# Refining a nanobody against an ABM domain-containing protein

The target is an ABM domain-containing protein from Bacillota, possibly one domain of a longer chain, and the binder is a 119-residue nanobody.

Target sequence: MFVRVVTFKSKEGKEERVRKLGRETLVPINKEAGSVQVYFLEPHADNDSFGVVSVWKEHETLETMKNSERYRALIQGLAPLVGSLTDTVYVSE

Starting nanobody: EVQLVESGGGLVQPGRSLTLSCAASGFTFDFGFTGWYRQAPGKQRELVAAIWGTLPIYADSVKGRFTISRDNAKNSIYLQMNSLRPEDTALYYCARYDDDDDDDDELYWGQGTQVTVSS

This is the structural model for those sequences.
């Protein structure tokens, strides 16, 4: 299994727009692209990051989603709302 | 005072390569969204390539031909452009999102560098 962990901090005052994108767009795009399991992560404390954790059977399926026009449009919509982003892929048994 | 300075444009034949550079001053490239846009005469600016943290993003028209990279030690981003085509002819801009809270989706732009691909 491949587990993708993405974290990002919202710019001040943009948190609700980030929540809306996460729930309405980030989760569905991963599920529809074939992710086994997707979690949108909301910060616990004010200075914590948002995130998306997604689980994939095959790395190729994840790469196909990342290369899609829908994903590119989503990233361009998210970029003005957040200041930083980390994206790491792990292998899980 | 934020400044982005593009360089490396020029006139080249189809099939050749160019490397564009963008040097920043007044801020540090890091995990923020930074990228290359281009504008051909009479057309809107379009995203060519961007890097956001470790996430590269490419327009479909340049995928497999162009590569974006960032060198934090030189506070610069680069666009390696291979297999250039006449339709890649445009003014190429380096851009980033403003760090300020009042950005309202506002990109900060350099002055641009011209790339012309012609026989």
């Amino acid at each position: 299994m491949f587990v993708r962990v993405v974290t990002f901090k919202s710019k001040e005052g943009k948190e609700e727009r980030v929540r809306k994108l996460g729930r309405e767009t980030l989760v569905p795009i991963n599920k529809e692209a074939g992710s086994v399991q997707v979690y949108f992560l909301e910060p616990h404390a004010d200075n914590d990051s948002f995130g998306v954790v997604s689980v994939w059977k095959e790395h190729e399926t994840l790469e196909t989603m990342k290369n899609s026009e829908r994903y590119r449009a989503l990233i361009q919509g998210l970029a003005p709302l957040v200041g930083s982003l980390t994206d790491t892929v792990y292998v899980s048994e | 005072e934020v400044q982005l300075v593009e360089s490396g444009g020029g006139l080249v034949q189809p099939g050749r390569s160019l490397t564009l550079s963008c040097a920043a001053s007044g801020f540090t490239f890091d995990f923020g969204f930074t990228g290359w846009y281009r504008q051909a005469p009479g057309k809107q600016r379009e995203l060519v390539a961007a890097i956001w943290g470790t996430l590269p993003i490419y327009a479909d028209s340049v995928k497999g031909r162009f590569t974006i990279s960032r060198d934090n030690a030189k506070n610069s981003i680069y666009l390696q452009m291979n297999s250039l085509r006449p339709e890649d002819t445009a003014l190429y801009y380096c851009a980033r999102y403003d760090d300020d809270d009042d950005d309202d989706d506002e990109l900060y732009w350099g002055q641009g560098t011209q790339v012309t691909v012609s026989s």

Residues are numbered sequentially along each chain, without an antibody numbering scheme. All structures and outcomes here are computed predictions, and none has been tested by experiment.

The site includes a largely nonpolar helical surface formed by target I75, L78, A79 and P80, which continues into loop residue V82 and strand residue L85. Target K11, K14, R17 and R72 add positive charges.

In the starting nanobody, W52, L55 and I57 of CDR2 gather around target I75. F33 of CDR1 and Y97 of CDR3 meet target A79, and framework D60 pairs with target R72. CDR3 also carries a run of aspartates from 98 to 105. Each step mutates the baseline, meaning the best design so far.

## Step 1: Y97F + D101E

Introducing Y97F + D101E is predicted to lower binding. In the baseline, binder Y97 rests against target A79 and P80, while binder D101 only grazes target E12. The variant cannot be placed reliably on the target, so its contacts are unknown. Both mutations are conservative, one removing a hydroxyl and the other adding a methylene, and either could be responsible. The starting design stays.

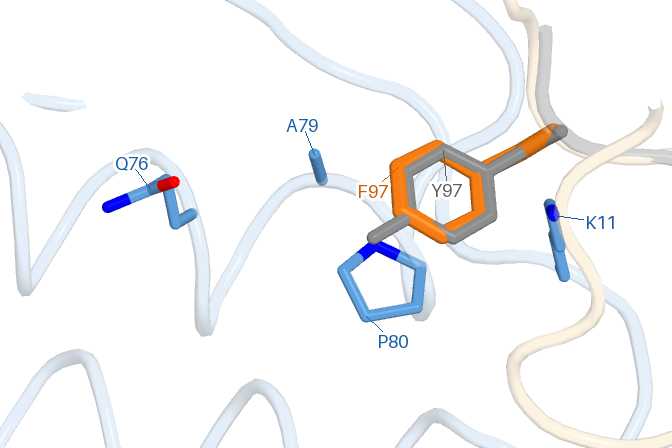
Y97F near target K11, Q76, A79 and P80, with the old side chain in gray, the new one in orange and target residues in blue. Throughout, dashed lines are the polar contacts of just the one model drawn; some don't hold up in repeat predictions, and the text doesn't count them.

## Step 2: W52F + L55P

Benchmarked against the baseline, the W52F + L55P variant ranks about equally for predicted binding. Binder F52 covers the same target residues as the tryptophan (I75, L78, A79, V82 and L85), suggesting that a smaller aromatic ring can serve this patch. Position 55 trades target I75 for K66. Binder T54 loses its hydrogen bond to the target D87 backbone, and binder K63 its packing against N67. With no net gain, neither mutation is kept.

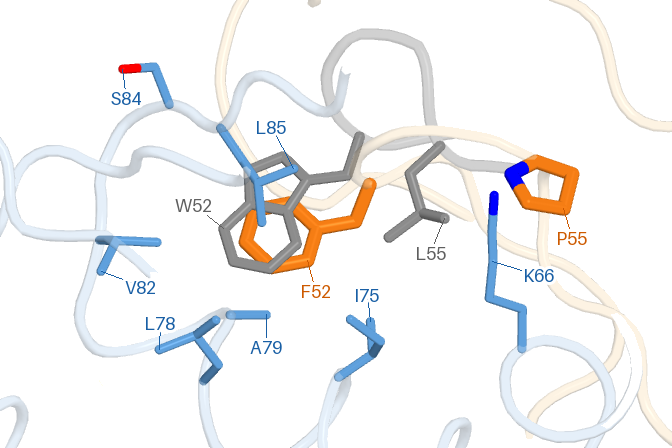
W52F + L55P with target K66, I75, L78, A79, V82 and L85.

## Step 3: D105E

The modelled interface for D105E is likely far better than that of the baseline. In CDR3, D105 lies against target P80. E105 keeps that contact, packs along target K14 and forms salt bridges with both K14 and R17. The extra methylene probably brings the carboxylate within comfortable reach of this basic pair. Binder D102 also comes against target E12, an approach of like charges that is apparently tolerated. D105E enters the baseline.

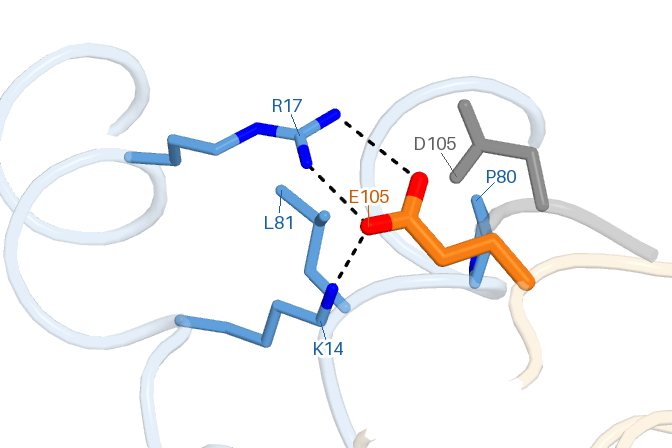
D105E with target K14, R17, P80 and L81.

## Step 4: G53R + D104G

Introducing G53R + D104G is expected to lower binding sharply. Beforehand, G53 in CDR2 has only marginal contact with target L85, as does D104 in CDR3 with target K11. The variant has no dependable binding geometry, and such light contacts do not explain the loss. Arginine might crowd the space beside binder W52, or glycine might loosen CDR3. Both mutations are discarded.

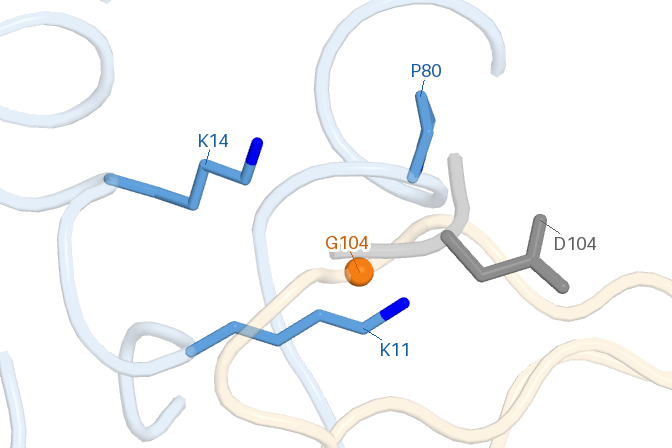
D104G, with the variant laid onto the earlier design's pose, near target K11, K14 and P80.

## Step 5: Y97H

Against the baseline, the Y97H variant ranks far lower for predicted binding. Tyrosine lies on target A79 and P80, whereas histidine leaves the nanobody's placement uncertain. Because this mutation comes alone, the loss belongs to position 97. A smaller, more polar ring probably makes a poorer cover for these two nonpolar residues. Y97 is retained.

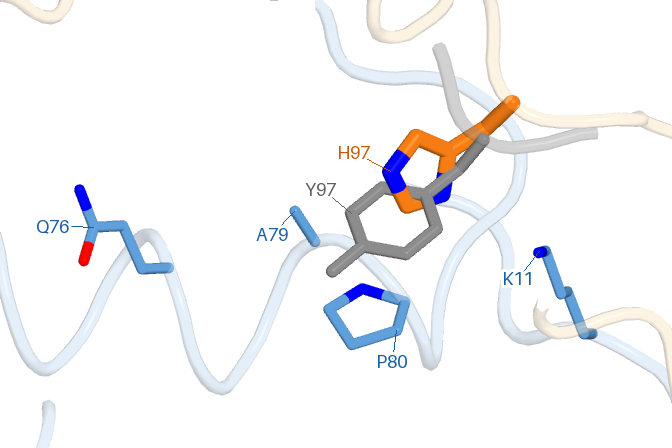
Y97H with target K11, Q76, A79 and P80.

## Step 6: F31N + F33Y

For F31N + F33Y, the computed interface is likely better than the baseline's. Both CDR1 positions keep their partners, with 31 against target S84 and 33 against target A79, so the contacts offer no clear explanation. Asparagine may suit a polar serine neighbour better than phenylalanine does, while tyrosine preserves a ring over the alanine. Neither can be credited alone, and both are carried forward.

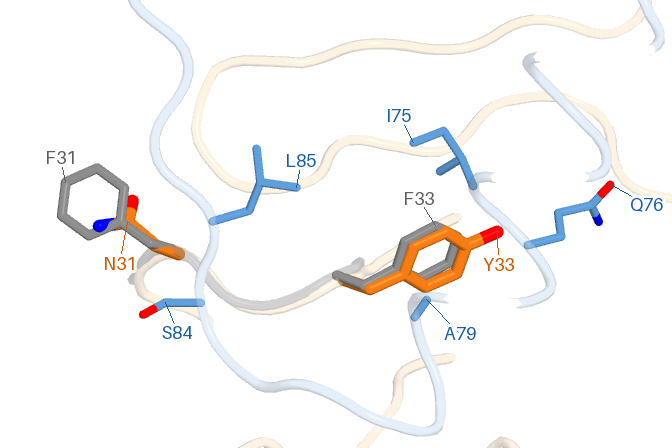
F31N + F33Y with target I75, Q76, A79, S84 and L85.

## Step 7: W52F + D104W

Introducing W52F + D104W is predicted to leave binding essentially intact. In this baseline, binder W52 adds a hydrogen bond to the target G83 backbone to its nonpolar contacts. F52 lacks that bond and leaves I75 and L78, but keeps A79, V82 and L85 and reaches S84.

Binder D104 has a backbone hydrogen bond with target K11, whereas W104 finds no lasting partner. Binder K63 also rearranges its bond to target N67 and moves away from the like-charged R72, which may offset some losses. The baseline is unchanged.

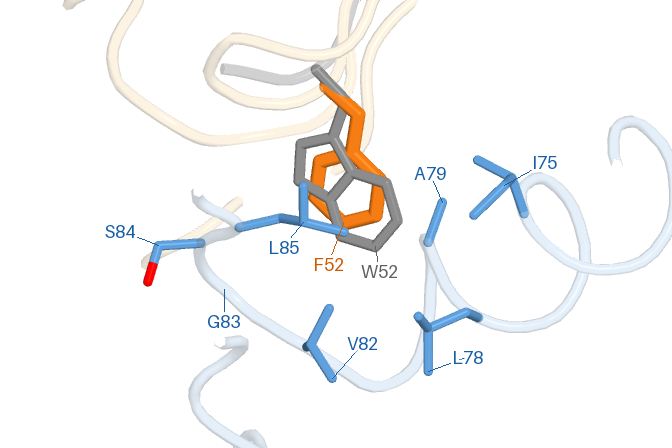
W52F with target I75, L78, A79 and V82 through L85.

## Step 8: A59Y + Y97M

Compared with the baseline, the A59Y + Y97M variant ranks much lower for predicted binding. Binder A59 in CDR2 only brushes target R72, and binder Y97 covers A79 and P80. No reliable complex emerges after mutation. Replacing the ring at 97 with a flexible chain is a plausible cause, given step 5, but added bulk at 59 could also contribute. The pair is dropped.

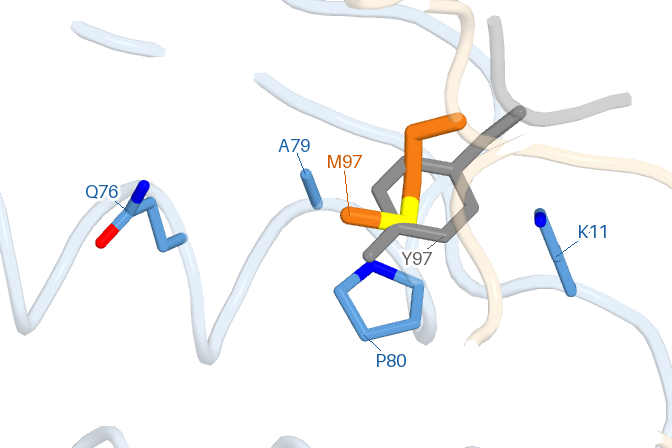
Y97M with target K11, Q76, A79 and P80.

## Step 9: I57D + E105L

The predicted interface for I57D + E105L is likely far worse than that of the baseline. Binder I57 sits against target I75, and binder E105 pairs with target K14 and R17. The variant's contacts cannot be assigned with confidence, but both mutations look mismatched: one brings a charge to a nonpolar surface, and the other removes the acid from a basic patch. Neither is adopted.

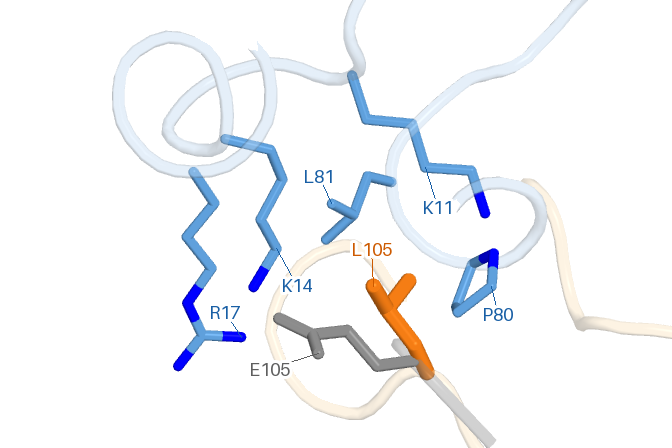
E105L with target K11, K14, R17, P80 and L81.

## Step 10: A59Q + E105Y

Introducing A59Q + E105Y is expected to weaken binding greatly. Binder Q59, like the alanine, scarcely reaches target R72. Binder Y105 hydrogen-bonds to target K14 and R17 and lies against K14, P80 and L81, but the salt bridges are gone.

Elsewhere, binder I57 gains contact with target R72, while binder L55 and D99 lose target L85 and G83, respectively. Neutral hydrogen bonds seem a poor substitute for charge pairing here, although A59Q may share the blame. The baseline stands.

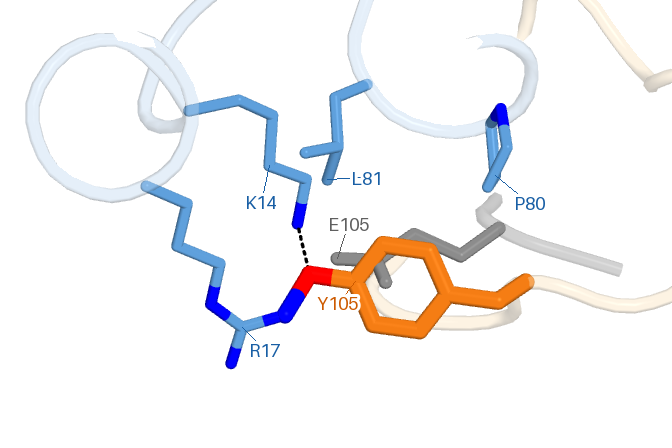
E105Y with target K14, R17, P80 and L81.

## Step 11: I57H

Benchmarked against the baseline, I57H ranks far lower for predicted binding. Isoleucine makes an aliphatic contact with target I75, and with histidine the model finds no convincing arrangement of the complex. A flat, polar ring probably cannot reproduce that packing. I57 stays.

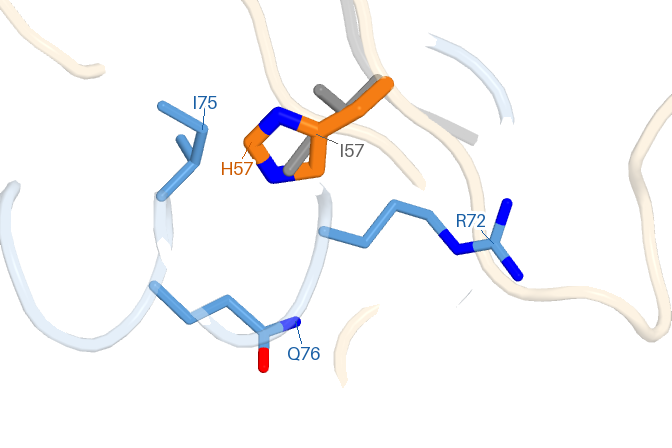
I57H with target R72, I75 and Q76.

## Step 12: I57S

With I57S, the modelled interface is likely much poorer than the baseline's. The nanobody's position is again unresolved. Serine offers little hydrocarbon to replace the isoleucine against target I75. Since a small polar residue and a larger one both fare badly, position 57 appears to need nonpolar character. The mutation is rejected.

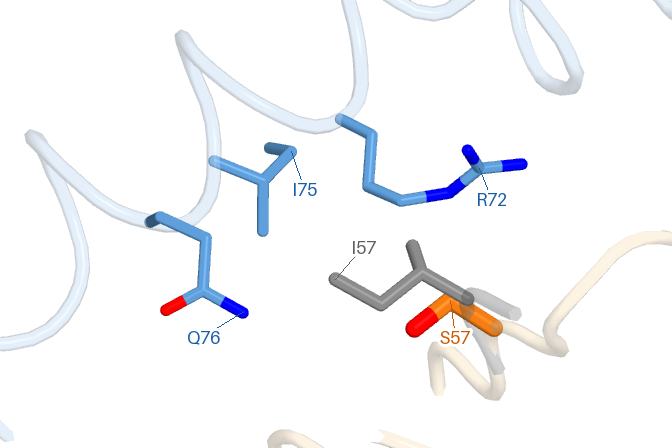
I57S with target R72, I75 and Q76.

## Step 13: I57L + D104S

Introducing I57L + D104S is predicted to leave binding about the same. Binder L57 retains the contact with target I75, supporting the idea that an aliphatic chain suits this position. Binder S104 preserves the backbone hydrogen bond to target K11, which needs no acidic side chain. Packing of binder N31 on target S84 and of binder K63 on target N67 disappears without an evident net cost. The baseline is kept.

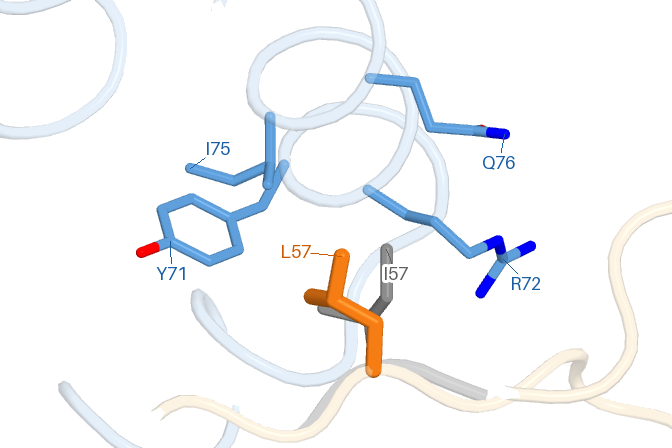
I57L with target Y71, R72, I75 and Q76.

## Step 14: P56T + D101K

Set against the baseline, the P56T + D101K variant ranks higher for predicted binding. Position 56 in CDR2 has no persistent target contact before or after, and K101 in CDR3 gives up the aspartate's faint contact with target K11.

The effect therefore seems indirect. Binder I57 gains packing against target Y71 and R72, while binder L47 loses R72. Removing the proline may let its neighbour settle onto the helix, or lysine may ease repulsion within the acidic CDR3. The two effects cannot be separated, and both mutations join the baseline.

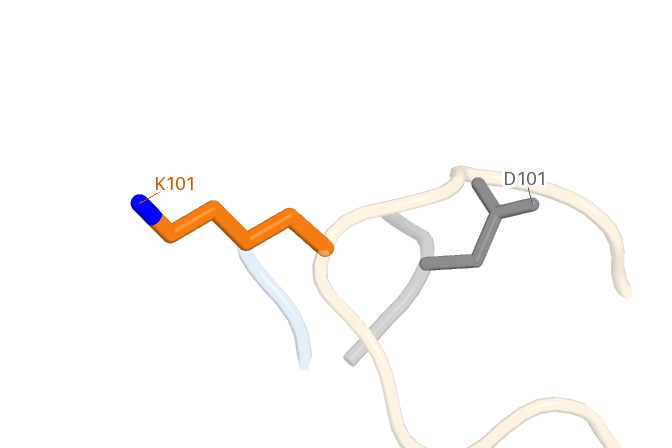
D101K, with no target residue close enough to be drawn.

## Step 15: Y58G + E105L

The computed interface for Y58G + E105L is likely worse than that of the baseline. In CDR2, G58 keeps the backbone hydrogen bond that Y58 makes to target R72. Binder L105 still touches target P80 but loses the K14 packing and both salt bridges, and binder K63 no longer packs against N67. Lost charge pairing is a reasonable explanation, though glycine could also make CDR2 less stable. Neither mutation is retained.

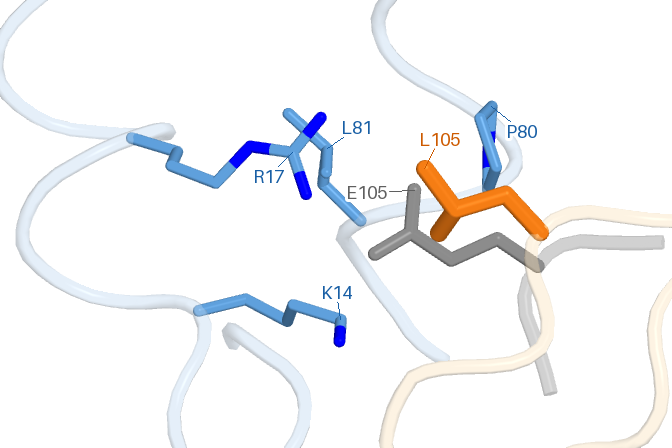
E105L with target K14, R17, P80 and L81.

## Step 16: D103W + E105D

Introducing D103W + E105D is predicted to reduce binding. Binder D103 has no stable target partner, and W103 only skims target G13 and K14. Binder D105 keeps P80 and, in this background, forms salt bridges with both K14 and R17, but lacks glutamate's packing along K14. This suggests that length matters as well as charge, although the tryptophan may carry its own cost. The baseline stays as it is.

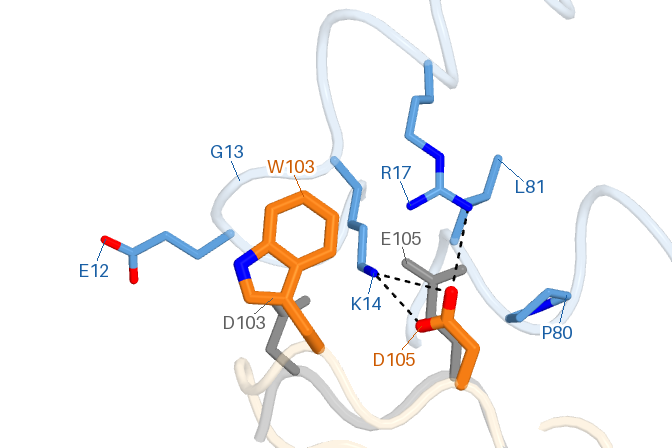
D103W + E105D with target E12, G13, K14, R17, P80 and L81.

## The resulting design

The best design carries F31N + F33Y + P56T + D101K + D105E. It ranks far above the starting nanobody for predicted binding, and its interface is modelled with confidence.

Final nanobody: EVQLVESGGGLVQPGRSLTLSCAASGFTFDNGYTGWYRQAPGKQRELVAAIWGTLTIYADSVKGRFTISRDNAKNSIYLQMNSLRPEDTALYYCARYDDDKDDDEELYWGQGTQVTVSS

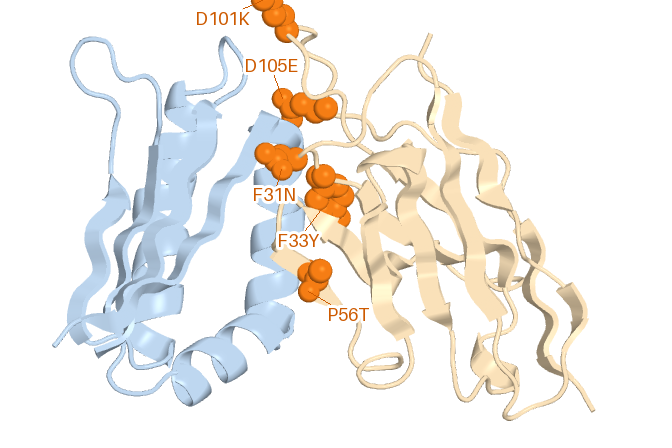
The whole final complex, with the target in pale blue, the binder in pale orange and side chains that differ from the start as orange spheres.

## What this target wants from a binder

The predictions favor broad nonpolar coverage of the target's helical surface, supported by acids facing its basic residues. Glutamate is preferred at binder 105, where it pairs with target K14 and R17 and packs against K14 and P80. Tyrosine is preferred at binder 97, over target A79 and P80. Binder 57 calls for an aliphatic chain against target I75, with leucine apparently able to replace isoleucine.

An aromatic residue at binder 52, tryptophan or phenylalanine, covers the patch around target A79, V82 and L85. Binder Y33, L47 and L55 extend the packing, and binder D60 pairs with target R72, although L47 and D60 are never varied. The pairs F31N + F33Y and P56T + D101K are each favored as a unit.

The predictions argue most clearly against histidine or serine at binder 57 and histidine at 97. Every variant that otherwise replaces Y97, shortens or neutralizes E105, or enlarges G53 or A59 also ranks lower, though that evidence comes from paired mutations.